The target was the transcriptional antiterminator Rof from Gammaproteobacteria.

Target sequence: MNDDSYTPIDCGVHDQLELACMRGLAMRLTTESECLTGVPLTTRTSPERAEWLVFQLASGKREIRLDHIRKLEPLDGRQTSEPIVFAPQR

Starting nanobody, numbered sequentially along the chain: EVQLVESGGGLVQAGDSLRLSCTASGRISRNRPMAWFRQAPGKEREFVSVILPLVAVTDYADSVRGRFSISADSAKNTVYLQMNSLKPEDTAVYYCAVARPGVRFTDRPPESYEHWGQGTQVTVSS

In silico complex, binder last:
């Protein structure tokens, strides 16, 4: 049975993610299994104390657990923001 | 300078549908939200719906959710508002606008928007 325990992400990466949510711009989100486009809205903590990104897609809102995210990057190449790179899963 | 022009308003009966159009005369970044607002006589301008064209994400005021649908056609520089199941309380002048730079998709106050069109009248009789 695989252990799917939540692993907190680096504090610096979390700060970058919060800033991206405040900016509210279109971004590409890459997870372990998929690539999504949309708008980061906010983060939330579940009762199990895992953190989730609320990500607005054209099809609706998705919640993605932070430790499954590999990268979050601007879609508009005119943005000066650098991609947010999450540590590889160990 | 960008100018927005609304069209498609008219007089209809309750339960009818209308489709509004908002056409931009100049280039607007697809990464800036575009929204519909409405204003009934004696009332303040209120948020109706928003789209972020680059990724086609949308949102709606609770009073219109499920009845109205916003969309964009980037090739035509046009944003649409499909209004179904119209009610007399939907009677208003409808405006489109572009969010100011740096304004988030979730920001709804009219002060966050610019390049307002002249508006198109929608009148729904009972």
């Amino acid at each position: 049975m695989n252990d799917d325990s939540y692993t907190p992400i680096d504090c610096g990466v979390h700060d970058q993610l919060e800033l991206a949510c405040m900016r509210g711009l279109a971004m590409r989100l890459t997870t372990e299994s998929e690539c999504l486009t949309g708008v980061p809205l906010t983060t939330r903590t579940s009762p199990e104390r895992a953190e989730w990104l609320v990500f607005q897609l054209a099809s609706g809102k998705r919640e993605i657990r932070l430790d499954h995210i590999r990268k979050l990057e601007p879609l508009d190449g005119r943005q000066t923001s650098e991609p947010i790179v999450f540590a590889p899963q160990r | 300078e960008v100018q927005l022009v609304e069209s498609g308003g008219g007089l209809v009966q309750a339960g009818d549908s209308l489709r509004l159009s908002c056409t931009a005369s100049g280039r607007i970044s697809r990464n800036r939200p575009m929204a519909w607002f409405r204003q009934a006589p004696g009332k303040e301008r209120e948020f109706v719906s928003v789209i972020l064209p680059l990724v086609a994400v949308t949102d709606y005021a609770d009073s219109v959710r499920g009845r109205f649908s916003i969309s964009a056609d980037s090739a035509k520089n046009t944003v649409y508002l499909q209004m179904n199941s119209l009610k007399p309380e939907d009677t208003a002048v409808y405006y489109c606008a572009v969010a100011r730079p740096g304004v988030r998709f979730t920001d709804r106050p009219p002060e966050s928007y610019e390049h307002w069109g002249q508006g198109t009248q929608v009148t729904v009789s009972s």

All structures and binding outcomes described here were computed predictions, and none came from an assay.

Introduced into the starting nanobody, V to I at position 55 was predicted to impair binding. The binder's V55, in CDR2, had rested against target A26 and G38, whereas the mutant could not be placed on the target with confidence. Isoleucine adds just one carbon, so space here was probably limited.

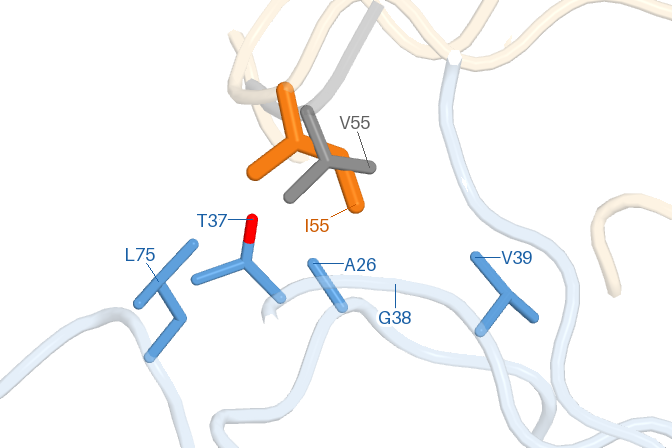
V to I at position 55 near target A26 and G38, with the old side chain gray, the new one orange and target residues blue. Throughout, dashed lines are the polar contacts of just the one model drawn; the text follows the consensus of the predictions, so the two can differ.

For the mutant with V to T at position 55, predicted affinity declined sharply. No reliable complex emerged. Threonine has nearly the shape of valine but trades a methyl group for a hydroxyl, which suggested that the contact with target A26 and G38 needed a nonpolar partner.

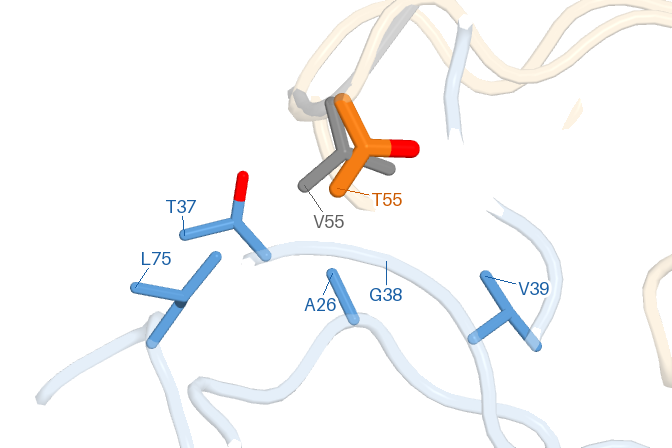
V to T at position 55, laid onto the earlier pose, near target A26 and G38.

With V to L at position 57, modelled binding fell below that of the parent sequence. The binder's V57, also in CDR2, had packed against target Q56 and L57, but the mutant's placement was uncertain. Leucine reaches farther and branches later than valine, and may have fitted this strand less well.

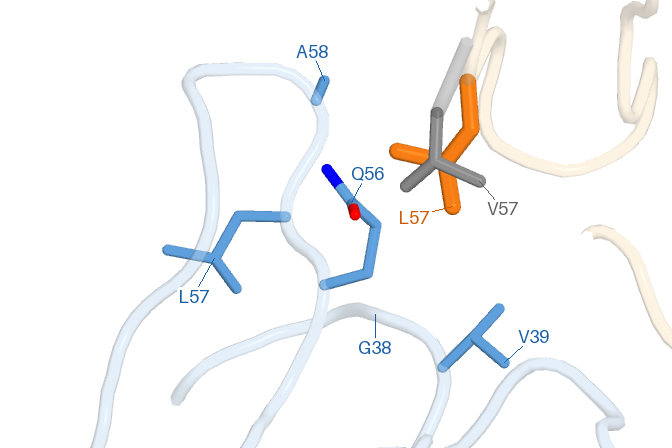
V to L at position 57 near target Q56 and L57.

The mutation L to F at position 54 was computed to be affinity-reducing. The binder's L54, in CDR2, had lain against target A26, and the mutant had no dependable pose. A rigid aromatic ring was perhaps harder to accommodate beside this target loop.

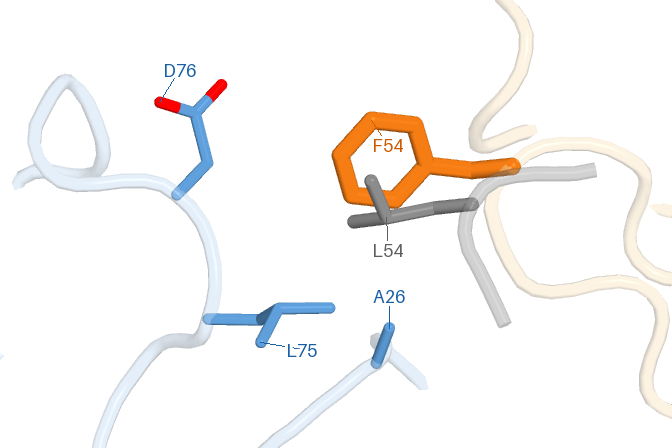
L to F at position 54 near target A26, L75 and D76.

Changing R to M at position 104 was expected to weaken binding. The binder's R104, in CDR3, had run along target M22, R23 and G24, at the end of a helix, while the mutant's binding mode was unresolved. Methionine is also long and flexible, so the missing charged, hydrogen-bonding guanidinium group was a likely cause.

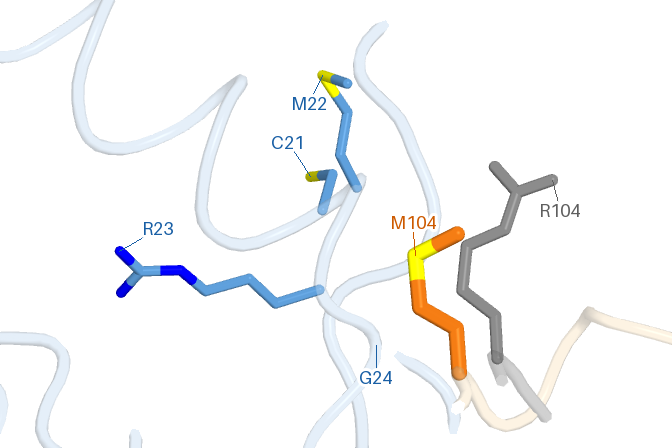
R to M at position 104 near target M22, R23 and G24.

The mutant with V to L at position 55 showed a large loss in predicted affinity. No credible pose replaced valine's packing on target A26 and G38. Taken with isoleucine and threonine, leucine suggested that this site favored a compact, nonpolar side chain branched close to the backbone.

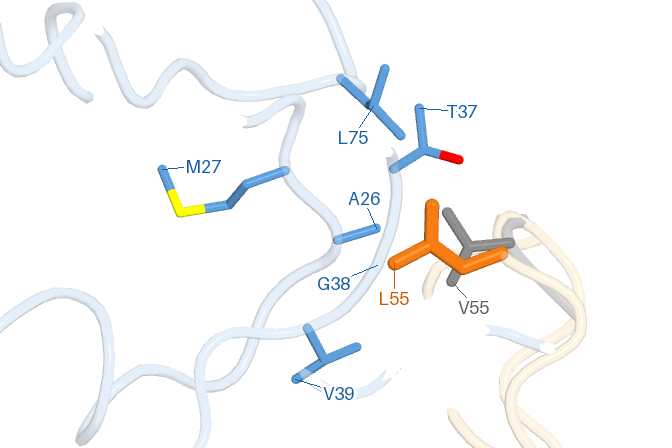
V to L at position 55, laid onto the earlier pose, near target A26 and G38.

Swapped into the parent sequence, L to I at position 52 boosted predicted binding. In CDR2, leucine had grazed target A26 and V39, and isoleucine grazed only V39. The larger changes lay elsewhere: binder F105 began packing on target V39 and L41, while binder V55 left target G38. The different branching may have let CDR3 settle against this hydrophobic strand. This mutant became the parent sequence.

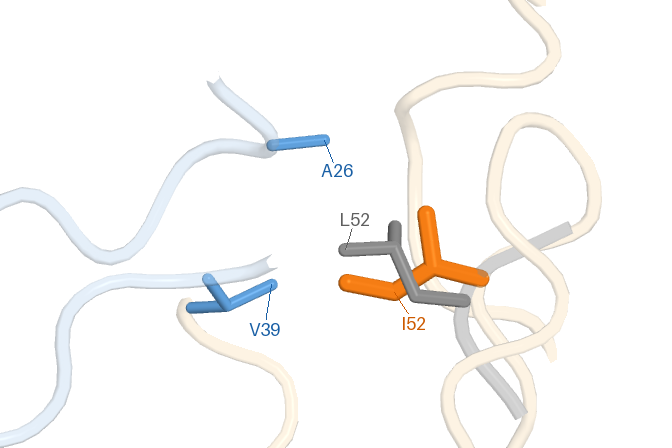
L to I at position 52 near target A26 and V39.

For R to D at position 104, computed affinity dropped steeply. The parent's arginine had hydrogen-bonded to the backbone of target M22 and packed on R23 and G24, but the mutant yielded no trustworthy complex. Short, negatively charged aspartate could presumably neither span that distance nor donate the bond.

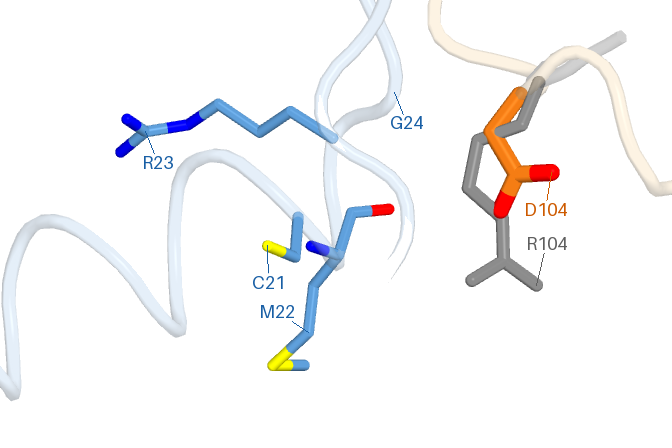
R to D at position 104, laid onto the earlier pose, near target M22, R23 and G24.

With N to W at position 31, predicted binding fell far short of the parent sequence. The binder's N31, in CDR1, had hydrogen-bonded to the backbone of target A26, and the mutant's position on the target was unclear. A bulky indole was unlikely to reproduce the geometry of that small amide.

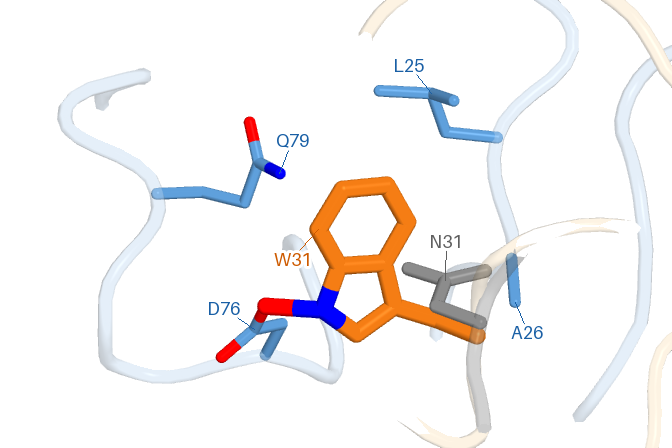
N to W at position 31 near target L25 and A26.

The mutation P to R at position 33 was modelled as affinity-enhancing. This CDR1 proline had made no lasting target contact, whereas arginine hydrogen-bonded to the backbone of target G24. Binder R104 also gave up its packing on G24, forming a salt bridge with target E18 and a hydrogen bond to the backbone of target L41. Both the direct bond and this rearrangement may have contributed. The mutation was carried forward.

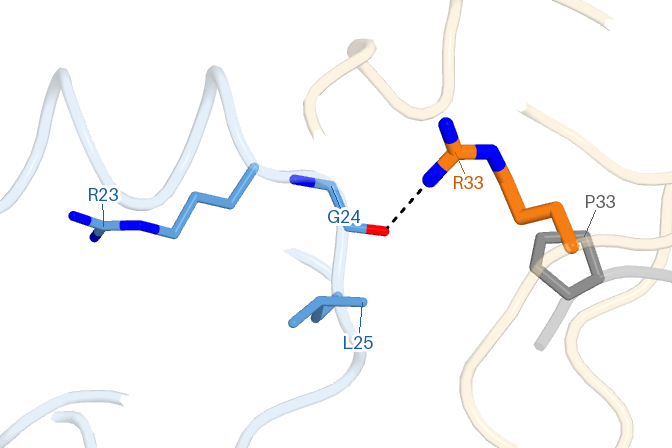
P to R at position 33 near target R23, G24 and L25.

Changing T to I at position 106 was expected to reduce affinity. Both side chains at this CDR3 position only brushed target L41, so the added hydrophobicity brought no further packing. Meanwhile, binder R104 lost its salt bridge to target E18 and its bond to the L41 backbone, suggesting that the mutation had disturbed the loop.

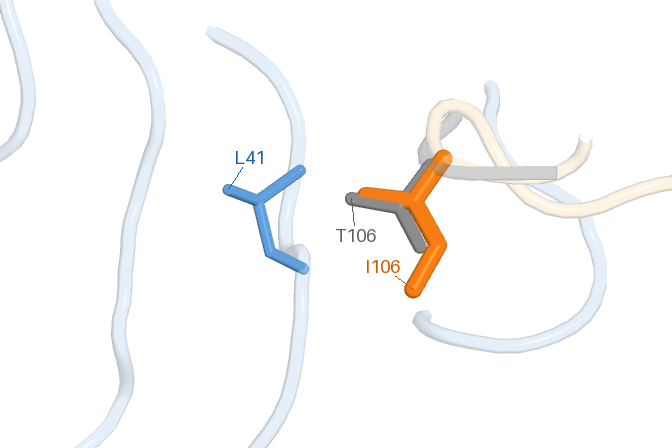
T to I at position 106 near target L41.

The mutant with N to S at position 31 showed a marked loss in computed affinity. Asparagine had packed on target L25 and A26 and bonded to the A26 backbone. Serine instead packed against and hydrogen-bonded to target D76, and binder R104 lost its salt bridge to target E18. A hydrogen bond to a different partner apparently could not replace the original anchor.

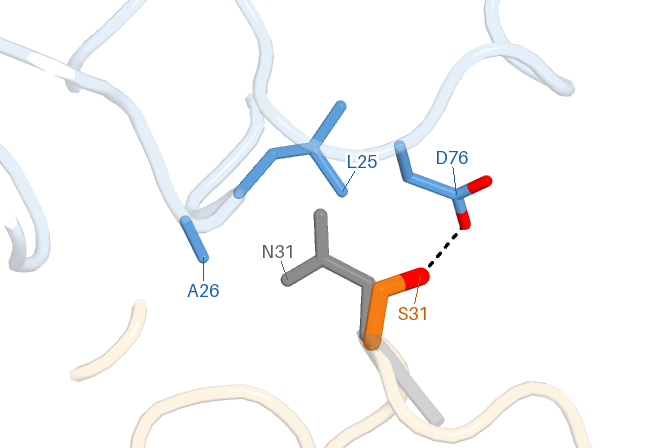
N to S at position 31 near target L25, A26 and D76.

Placed in the parent sequence, V to T at position 103 strengthened predicted binding. This CDR3 valine had only skimmed target M22, R23 and G24, whereas threonine formed a backbone-to-backbone hydrogen bond with M22. Since the hydroxyl was not part of that bond, it may have helped indirectly by favoring a suitable loop conformation. Binder R33 lost its bond to target G24, but the mutant still became the parent sequence.

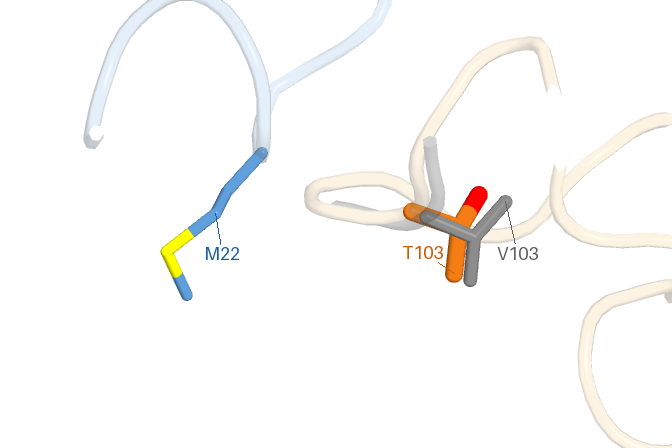
V to T at position 103 near target M22.

For V to S at position 57, predicted affinity declined greatly. Valine had by then been packing against target V39, Q56, L57 and A58, and the mutant lacked a convincing pose. Small, polar serine probably could not cover this largely nonpolar patch.

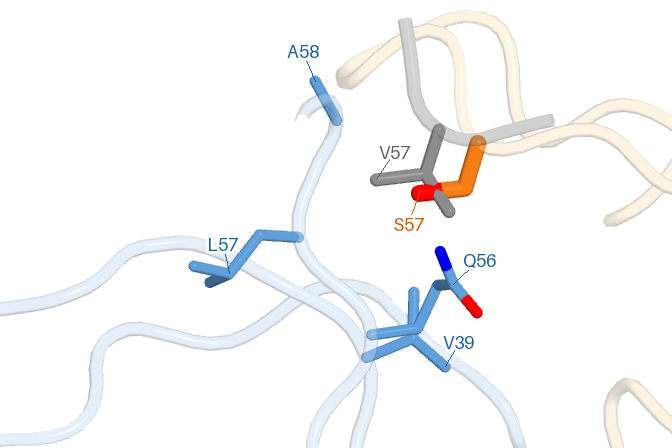
V to S at position 57 near target V39, Q56, L57 and A58.

With D to S at position 107, modelled binding roughly paralleled that of the parent sequence. Neither residue at this CDR3 position touched the target consistently, which probably explained why removing the charge mattered little. The parent sequence kept D107.

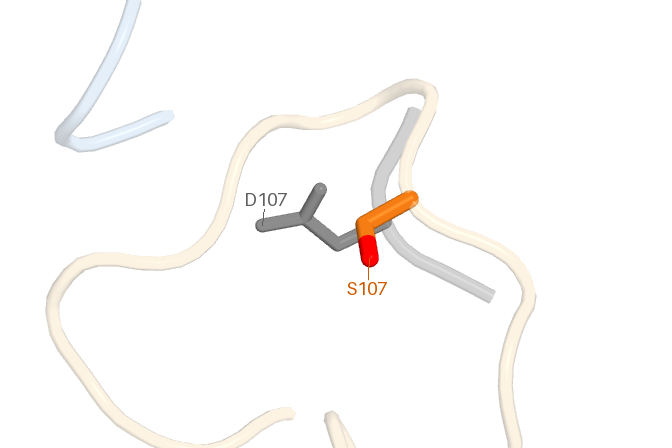
D to S at position 107, with no target residue close enough to be drawn.

The mutation I to N at position 52 was predicted to be affinity-reducing. Isoleucine had come to pack on target V39, whereas asparagine made only glancing contact with G24, A26 and V39. Binder V57 also lost contact with target A58. A polar amide seemed a poor substitute for a branched hydrocarbon against V39.

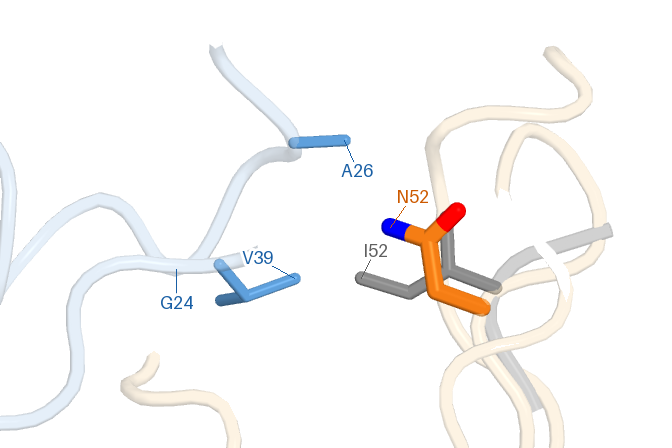
I to N at position 52 near target G24, A26 and V39.

Changing N to Y at position 31 was expected to weaken binding severely. The parent's contacts with target L25 and A26 gave way to an indeterminate pose. With two larger residues and one smaller residue all disfavored, asparagine appeared to have the particular length and polarity needed to bond to the A26 backbone.

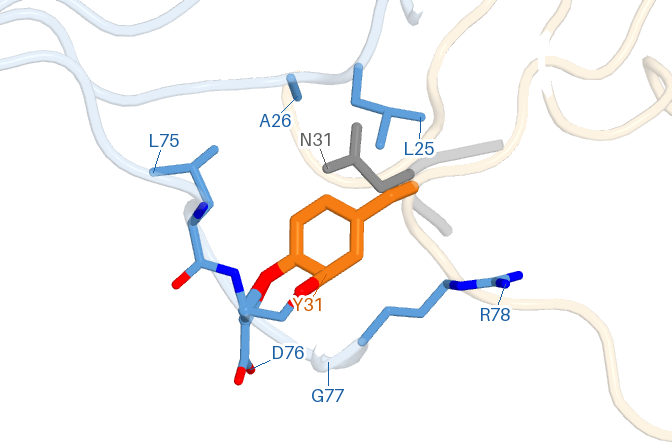
N to Y at position 31 near target L25 and A26.

The mutation V to L at position 57, now made in the updated parent sequence, gave a loss in predicted affinity. Leucine kept target Q56 and L57 but exchanged V39 and A58 for G38. Binder F105 gained contact with target Q56, while binder I52 lost its packing on target V39. The longer side chain seemed to disrupt the cluster around V39.

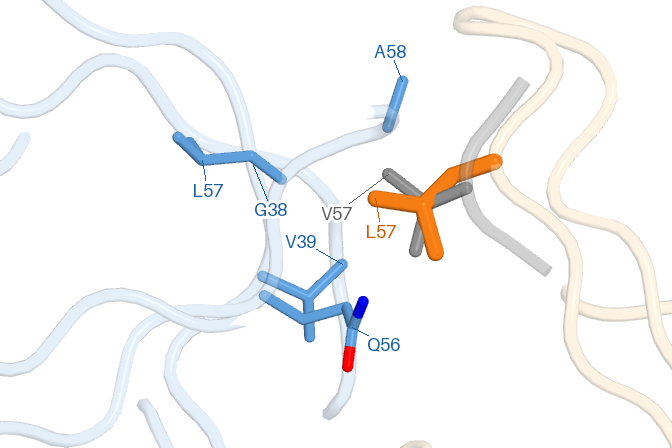
V to L at position 57 near target G38, V39, Q56, L57 and A58.

Swapped into the parent sequence, R to H at position 104 greatly impaired predicted binding. Arginine had formed a salt bridge with target E18 and packed on M22, while the mutant could not be positioned reliably. Histidine is shorter and mostly uncharged at neutral pH. Like methionine and aspartate, it lacked the combination of reach and positive charge that this site appeared to favor.

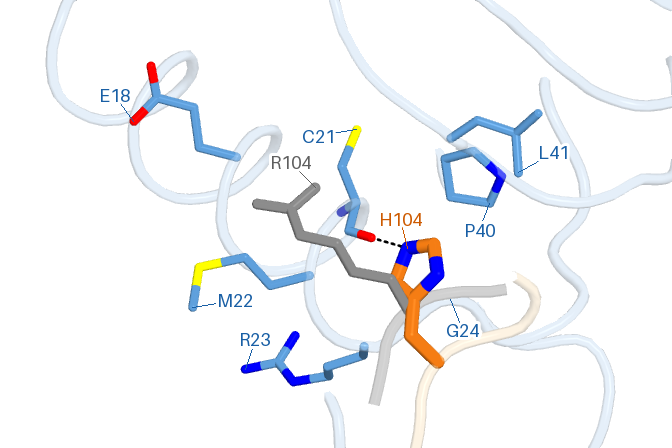
R to H at position 104 near target E18 and M22.

The best design carried L to I at position 52, P to R at position 33 and V to T at position 103. It was predicted to bind far better than the starting nanobody, with a confidently modelled interface.

Final sequence: EVQLVESGGGLVQAGDSLRLSCTASGRISRNRRMAWFRQAPGKEREFVSVIIPLVAVTDYADSVRGRFSISADSAKNTVYLQMNSLKPEDTAVYYCAVARPGTRFTDRPPESYEHWGQGTQVTVSS

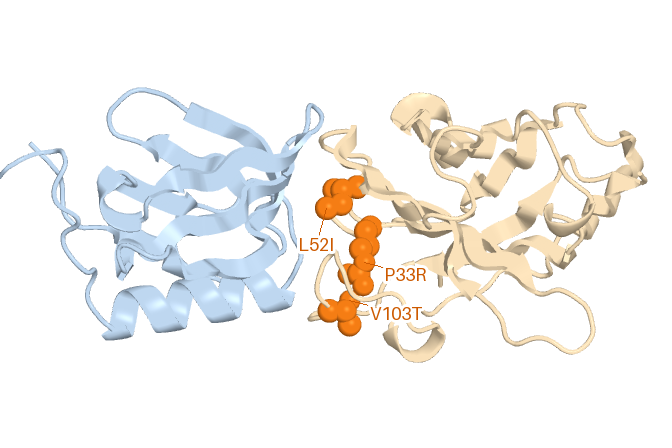
The final complex, with the target pale blue, the binder pale orange and side chains that differ from the start as orange spheres.

Overall, the predictions favored closely fitting nonpolar side chains flanked by polar anchors. Binder I52, V57 and F105 gathered around target V39, with V57 extending to target Q56, L57 and A58, and both F105 and T106 meeting target L41. Binder V55 covered target A26 and T37, and binder L54 lay against target L75. On the polar side, the predictions favored asparagine at binder position 31 for the target A26 backbone, threonine at 103 for a backbone bond with target M22, and arginine at 104 for target E18. Arginine was also preferred to proline at 33, although it kept no steady contact in the final complex.

The predictions disfavored larger side chains at binder positions 54, 55, 57 and 106, polar ones at 52, 55 and 57, and every replacement tried for N31 or R104. Each gain came from a position that had touched the target lightly or not at all, while the established contacts were best left intact.